# Mutating a nanobody against a Fictibacillus group-specific protein

The target is a group-specific protein from Fictibacillus, or possibly one domain of it: MKPSNIENYLDYLSSKGIRFEDGQVQFFLFGKHYCDASDVQVECAIEWMLKHQFGFDPSYFIELLKRLKEENAVSKKEAYHLFNRITSQSKKHA

The starting binder is a nanobody (VHH) of 114 residues: QVQLVESGGGLVQAGGSLRLSCAASGSISSLAVMGWYRQAPGKQRELVAAIDYEGNTYYADSVKGRFTLSRDNAKNTVYLQMNSLKPEDTAVYYCNVYDRGSYWGQGTQVTVSS

Co-folded model of the target and the binder:
């Protein structure tokens, strides 16, 4: 089986000074498994989580993956478009 | 190999409480994610709550504020405290351990009468 793009993405983040504990990485893989998400979808959710929760937030991460599956958003463009809508809606009820 | 022993299910009136326990035996990684799923008749199995070794937790929106998941790392045991139970919480609850793949319990029935 080919290596996961998630490993490359996490290596990239580490090179920029963003590192996750081993347990947090395992949680990302759990979320991928549970949501049947692609590596691209997981990467987008991690990036958005970091921007909007300023760190590891397992509930936010899982929610983003669930929404990607519900809306069948499979590309980076589609994912970020969806996430922008979600974030705008949350501001009205936060 | 991991074996999961669930307990605590049963019949309760709406508004009541139940506490589910799940003990994992065998070798599991300190990185394992443990939690609970549920499946009502005719519905797909859904994740209810999950907790990592450090105590970071996820809850489904439908149970937030009513259910609390906790973990005793020394005993490899998780507890699901279910308060303010509703008829829609009626399901078979399955313990799950994710450690490079999933291990499942046999399930315990929770029935909430109106």
């Amino acid at each position: 089986m080919k290596p996961s793009n998630i490993e490359n993405y996490l290596d990239y983040l580490s090179s920029k000074g963003i590192r996750f504990e081993d347990g947090q990485v395992q949680f990302f893989l759990f979320g991928k498994h549970y949501c049947d998400a692609s590596d691209v979808q997981v990467e987008c959710a991690i990036e958005w989580m970091l921007k909007h929760q300023f760190g590891f937030d397992p509930s936010y991460f899982i929610e983003l993956l669930k929404r990607l599956k519900e809306e069948n958003a499979v590309s980076k463009k589609e994912a970020y478009h969806l996430f922008n809508r979600i974030t705008s809606q949350s501001k009205k009820h936060a | 190999q991991v074996q999961l022993v669930e307990s605590g299910g049963g019949l309760v009136q709406a508004g009541g409480s139940l506490r589910l326990s799940c003990a994992a035996s065998g070798s599991i990684s300190s990185l394992a994610v443990m939690g609970w799923y549920r499946q009502a008749p005719g519905k797909q199995r859904e994740l209810v709550a999950a907790i990592d070794y450090e105590g970071n937790t996820y809850y489904a929106d439908s149970v937030k504020g009513r259910f609390t998941l906790s973990r005793d790392n020394a005993k490899n045991t998780v507890y699901l405290q279910m308060n303010s139970l509703k008829p829609e919480d009626t399901a078979v609850y399955y313990c799950n351990v994710y450690d490079r793949g999933s291990y499942w319990g046999q399930g315990t029935q929770v029935t909430v009468s109106s």

The site is mostly helical. One stretch of the target, from D22 to Y34, displays the rings of F27, F30, H33 and Y34; another runs from the loop residue F56 to K66. Binder residues L31 and V33 in CDR1, Y98 in CDR3, and Y37 and L47 in the framework face the first stretch, while N56 and Y58 in CDR2 face the second. Numbering is sequential along each chain and follows no antibody scheme.

Nothing here is measured in a laboratory: structures and outcomes alike are computed predictions. Each mutant is made from, and compared with, the best design so far, called the baseline.

Mutant 1. Y58N can be called a heavy loser for predicted binding. In the baseline, this CDR2 tyrosine rests against target S59 and I62 and hydrogen-bonds to K66. The mutant cannot be placed reliably on the target, so its contacts are unknown. Asparagine is probably too short to replace the ring and its hydroxyl.

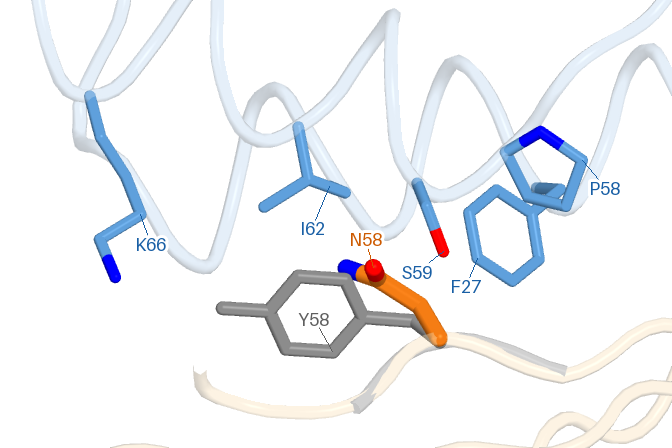
Y58N laid onto the baseline pose, with the old side chain gray, the new one orange, and target F27, P58, S59, I62 and K66 blue. These views use one predicted model apiece and draw its polar contacts as dashes; a bond that most other predictions lack is treated as absent in the text.

Mutant 2. With Y98I, the binder is predicted to hold the target less firmly. The CDR3 tyrosine lies across target Q26, L29, F30 and H33, spanning about two helical turns. No dependable complex emerges with isoleucine, which suggests that hydrophobicity alone cannot substitute for a broad, flat ring.

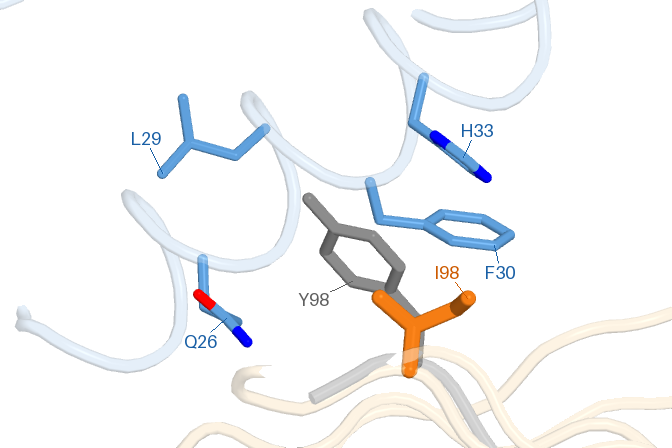
Y98I laid onto the baseline pose beside target Q26, L29, F30 and H33.

Mutant 3. When L31S is assessed for binding, it is predicted to bind far less strongly than the baseline. The CDR1 leucine leans on target D22 and Q26, whereas the serine mutant has no well-defined placement. Even polar residues offer carbon atoms for packing, and serine may be too small to reach them.

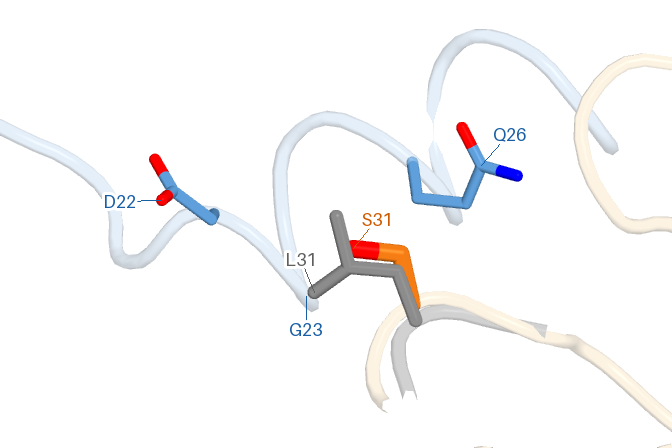
L31S laid onto the baseline pose near target D22, G23 and Q26.

Mutant 4. Against the target, the Y98Q form is expected to perform far worse than the baseline. The ring covering target Q26, L29, F30 and H33 gives way to a flexible amide, and the binding geometry becomes uncertain. Taken with the isoleucine result, this points to a preference for an aromatic side chain.

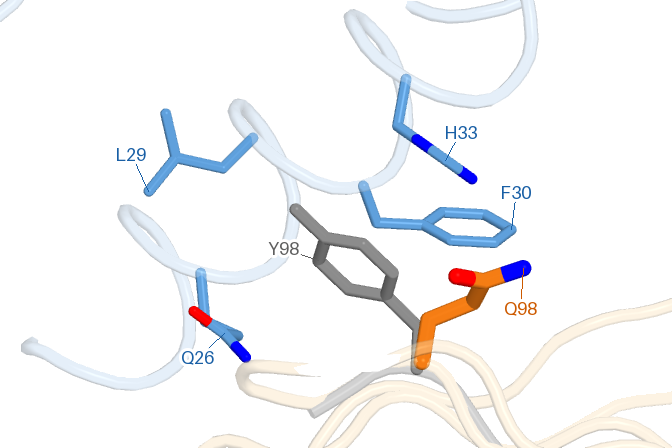
Y98Q overlaid on the baseline pose with target Q26, L29, F30 and H33.

Mutant 5. The D52L change helps predicted binding. Aspartate at this CDR2 position only grazes target G23, F27 and F56, while leucine settles against them. The gain could come from the added packing or from removing a charge beside two phenylalanines, where shedding its water would be costly. D52L is carried forward.

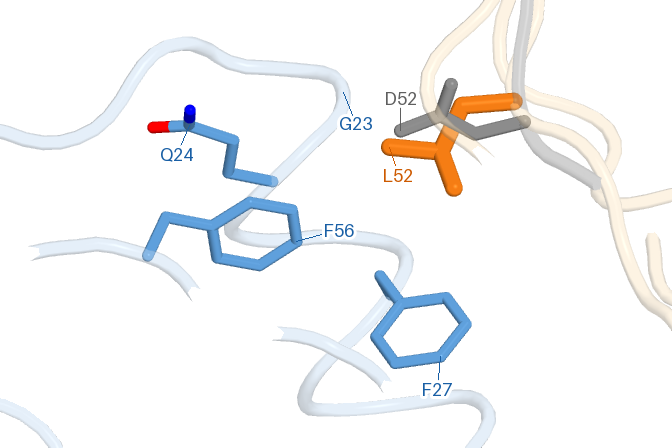
D52L with target G23, Q24, F27 and F56.

Mutant 6. The binder bearing Y98W outperforms the baseline in the prediction. Tryptophan keeps the contacts with target Q26, L29, F30 and H33, and its fused rings may fit that surface better. Elsewhere, binder D99 and R100 gain hydrogen bonds to target Q26, binder Y58 regains its starting bond to target K66, and binder L52 leaves target G23. These shifts may also contribute. Y98W joins the baseline.

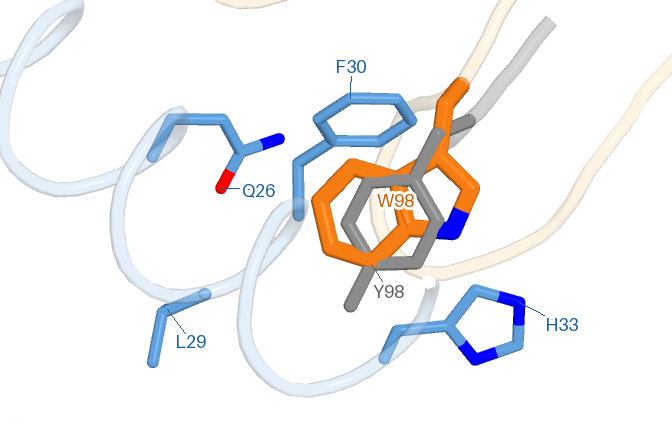
Y98W with target Q26, L29, F30 and H33.

Mutant 7. L52N can be called neutral for predicted binding. Leucine touches target F27 and F56; asparagine keeps F27, gives up F56 and hydrogen-bonds to the backbone of target G23. The trade appears even, suggesting that the earlier gain here owes much to removing the charge. The baseline retains leucine.

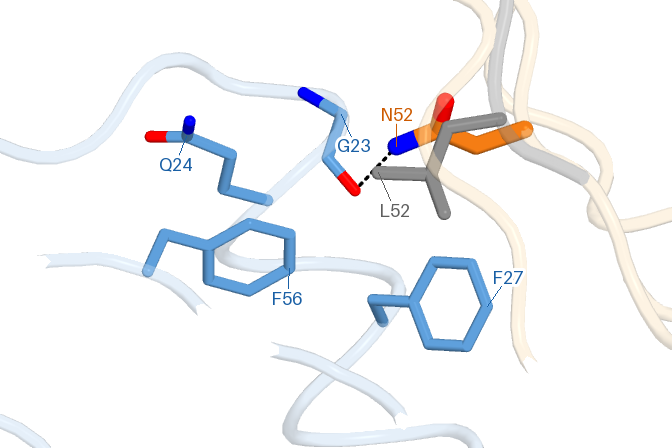
L52N with target G23, Q24, F27 and F56.

Mutant 8. With V33Q, the modelled binder holds the target far less firmly. The CDR1 valine meets target F27 and F30, but glutamine meets only F30. Binder W98 also loses target H33, and binder R100 loses its hydrogen bond to target Q26. A longer, polar side chain seems to fit poorly against these rings and to disturb CDR3.

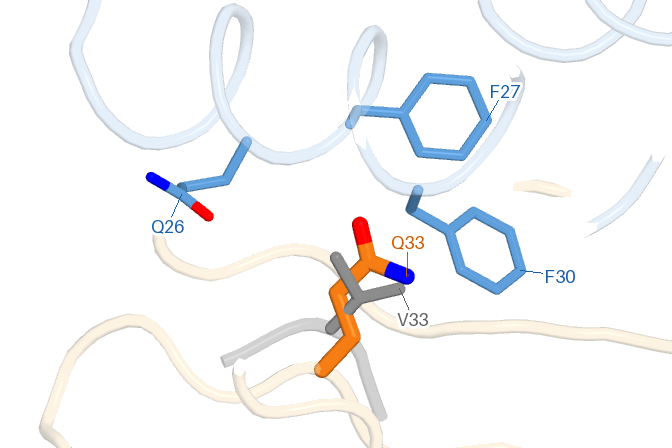
V33Q with target Q26, F27 and F30.

Mutant 9. Assessed for binding, the N56D mutant is predicted to bind more strongly than the baseline. This CDR2 residue lies against target F56 both before and after. The mutation adds a negative charge with little change of shape, but the contacts do not explain the gain. The baseline now carries D52L, N56D and Y98W.

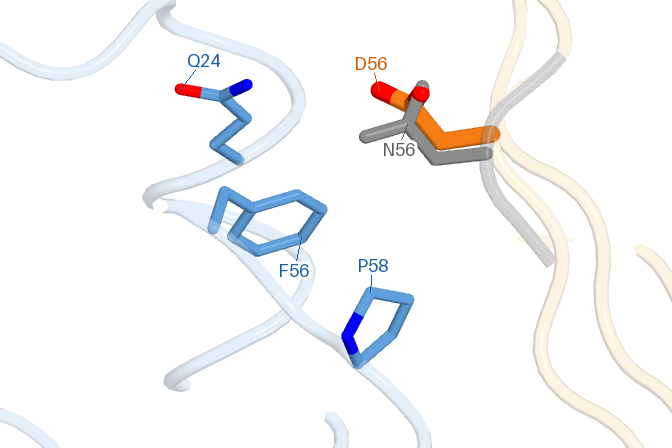
N56D with target Q24, F56 and P58.

Mutant 10. The form combining L52R, D56F and Y58R is computed to perform far worse than the baseline. In the baseline, binder L52 contacts target Q24, F27 and F56, binder D56 contacts target F56, and binder Y58 contacts target F27, P58, S59 and I62. The mutant yields no trustworthy arrangement. Two arginines may be ill suited to this partly nonpolar surface, although the effects cannot be separated here.

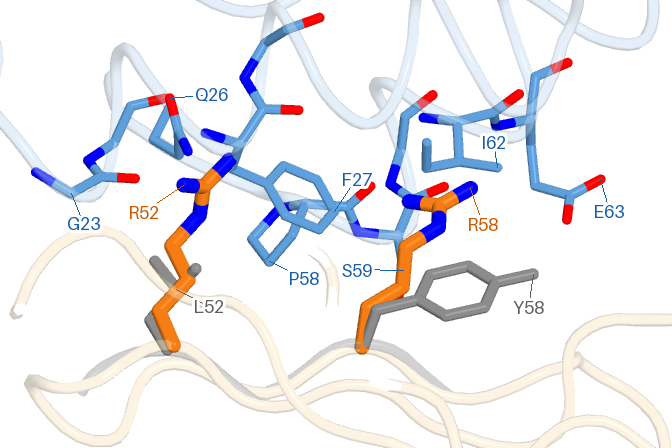
Y58R and L52R laid onto the baseline pose, with target residues including Q24, F27, P58, S59 and I62.

Mutant 11. Together, L52N, W98F and D99N are neutral for predicted binding. Binder N52 bonds to the backbone of target G23 in place of leucine's contacts. In CDR3, F98 keeps target L29, F30 and H33 but loses Q26, and N99 only brushes Q26, to which D99 hydrogen-bonds. Among other shifts, binder V33 gains target Q26 and binder A50 gains target F30. A smaller aromatic ring thus seems tolerable at 98, at least in this combination. The baseline stays.

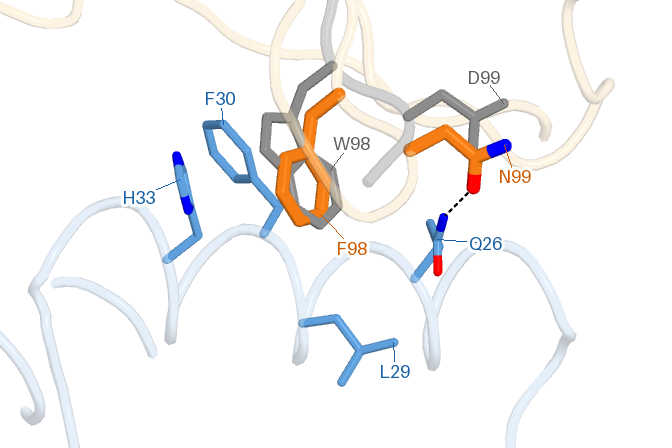
W98F and D99N with target Q26, L29, F30 and H33.

Mutant 12. The binder bearing V33M is predicted to underperform the baseline by a wide margin. Valine in the current baseline touches target F30, and methionine reaches F27 as well. Binder E54 and D56 gain hydrogen bonds to the target, while binder D99 loses its bond to target Q26. These contacts do not readily explain so large a loss. As with glutamine, a long, flexible side chain may be a poor match for the space.

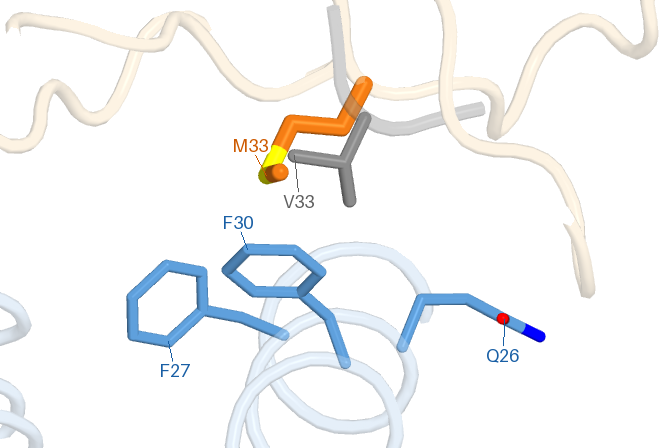
V33M with target Q26, F27 and F30.

Mutant 13. L52R alone can be called a severe loser for predicted binding. Leucine sits against target Q24, F27 and F56, and with arginine no convincing complex forms. This mutation is therefore damaging without its partners from mutant 10. Aspartate and arginine both trail leucine while asparagine matches it, so the position appears to prefer a neutral residue of moderate size.

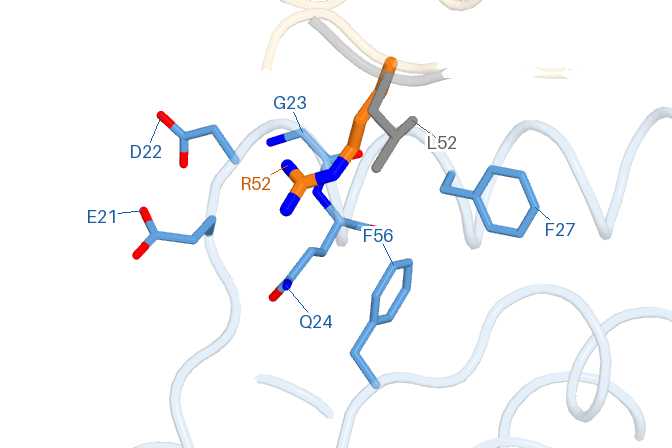
L52R laid onto the baseline pose near target E21, D22, G23, Q24, F27 and F56.

Mutant 14. With E54I, the binder is expected to hold the target about as firmly as before. Neither side chain at this CDR2 position makes a lasting contact with the target, which probably explains why so different a chemistry matters so little. Glutamate is retained.

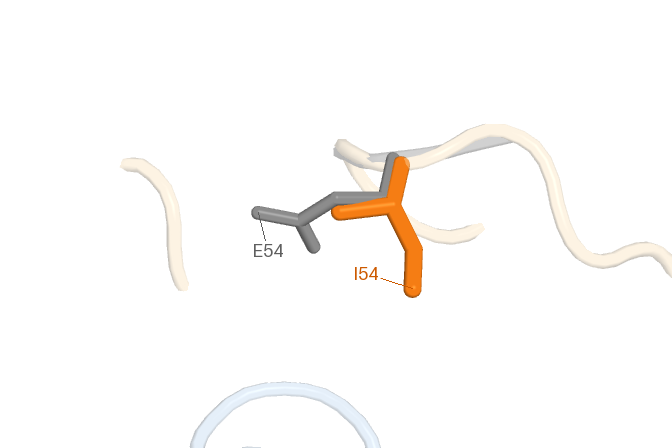
E54I, with no target residue close enough to be drawn.

Mutant 15. When L31T, V33G and Y58F are assessed together, predicted binding is far weaker than the baseline's. The mutations trim the side chains that meet target D22 and Q26, target F30, and the patch around target S59, respectively. The mutant's position on the target is unresolved. Lost packing is a plausible cause, but no single mutation can be blamed.

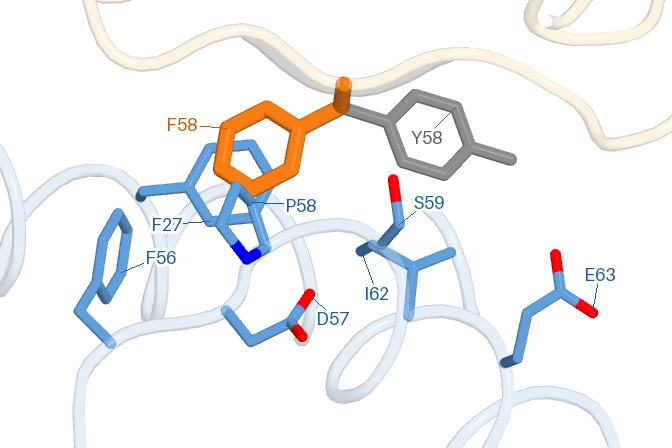
Y58F laid onto the baseline pose, with target residues including F27, P58, S59 and I62.

Mutant 16. Against the target, the form with L31Q, Y58T and W98Q is predicted to perform far worse than the baseline. The binder docks differently. Its residue 31 moves from target D22 and Q26 to S59, and its residue 58 from the S59 patch to F30. Its residue 98 leaves the surface around target F30 and merely skims the region around F27 and F56. Removing two rings and a leucine apparently leaves too little to fix the original orientation.

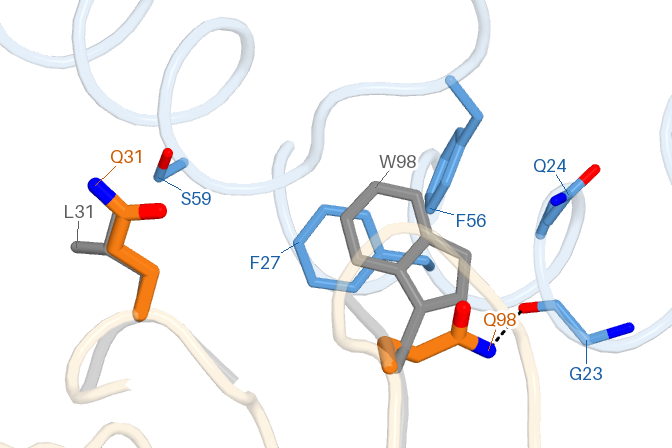
W98Q and L31Q, with the old binder laid onto the new pose, near target G23, Q24, F27, F56 and S59.

Mutant 17. The Y58F change by itself hurts predicted binding. Tyrosine contacts target F27, P58, S59 and I62, whereas phenylalanine ends up against Q26 and F27. Only the hydroxyl is removed, so it may help keep the ring in place. The current baseline shows no steady hydrogen bond from it, however, so the loss cannot simply be assigned to a broken bond with target K66.

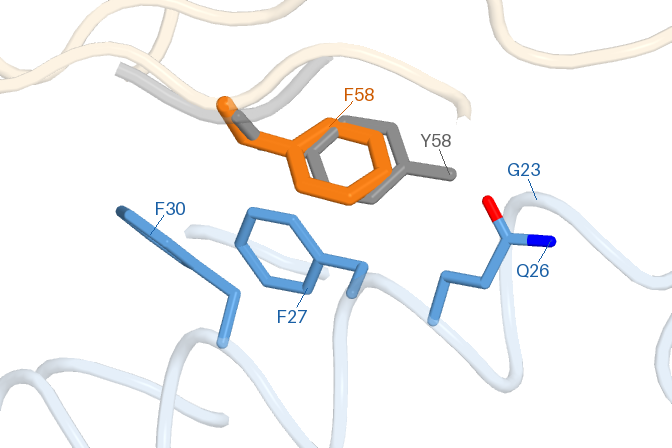
Y58F, with the old binder laid onto the new pose, near target G23, Q26, F27 and F30.

Mutant 18. The binder bearing the reversion W98Y underperforms the baseline in the prediction. Both rings contact target Q26, L29, F30 and H33, and binder A50 even gains target F30. The result agrees with mutant 6 and suggests that tryptophan's advantage over tyrosine lies in how well it fits the same partners.

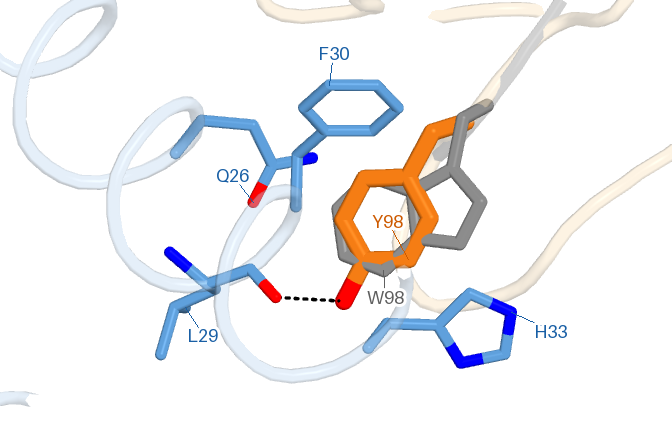
W98Y with target Q26, L29, F30 and H33.

Mutant 19. The combination of A32S, V33I and L52N can be called a winner for predicted binding. Binder residue 32, in CDR1, has no persistent target contact in either form. I33 extends valine's contact with target F30 to Q26 and F27, and N52 keeps target F27 while trading Q24 and F56 for a hydrogen bond to the G23 backbone. Binder A50 gains target F27 and F30, and binder D56 gains F27, although binder W98 and D99 release target Q26. Since L52N is neutral in mutant 7, isoleucine is a plausible source of the gain, but no mutant isolates it. All three mutations are kept.

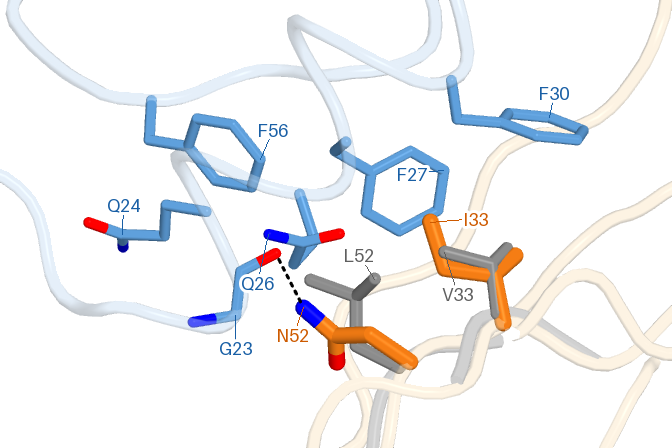
L52N and V33I with target G23, Q24, Q26, F27, F30 and F56.

The best design overall carries A32S, V33I, D52N, N56D and Y98W. It is predicted to bind far better than the starting nanobody, and its interface is modelled with confidence.

Its sequence is: QVQLVESGGGLVQAGGSLRLSCAASGSISSLSIMGWYRQAPGKQRELVAAINYEGDTYYADSVKGRFTLSRDNAKNTVYLQMNSLKPEDTAVYYCNVWDRGSYWGQGTQVTVSS

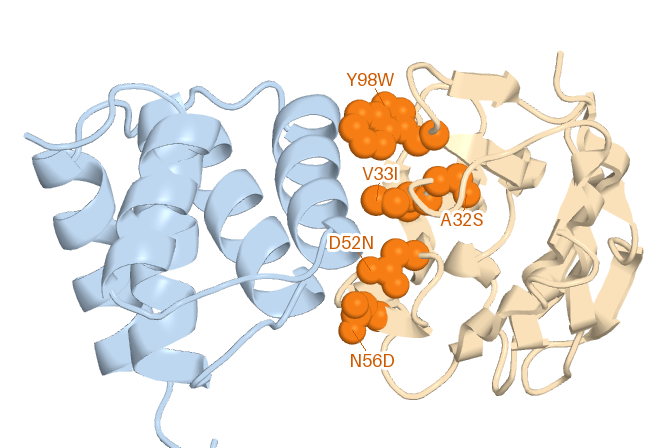
The whole final complex, with the target pale blue, the binder pale orange, and side chains that differ from the start as orange spheres.

The predictions favor a binder that covers target F27 and F30 with compact side chains and flanks them with aromatic rings. At binder position 98, facing target L29, F30 and H33, they favor tryptophan over tyrosine and tolerate phenylalanine in the one combination tried. At binder position 58, facing target F27, P58, S59 and I62, they favor tyrosine, hydroxyl included. Between these rings, binder position 33 does best with a branched hydrophobic residue, valine or isoleucine, and position 52 with an uncharged, medium-sized one, leucine or asparagine. Leucine is preferred to serine at binder position 31, and aspartate to asparagine at 56. Framework Y37 and L47 contact target Y34 in both the starting and final designs, but their contribution is untested.

The predictions disfavor nonaromatic replacements at binder positions 58 and 98, long flexible side chains at 33, and a charge of either sign at 52. Added contacts alone are a poor guide: methionine at 33 touches more of the target than valine does, yet its predicted binding is far weaker.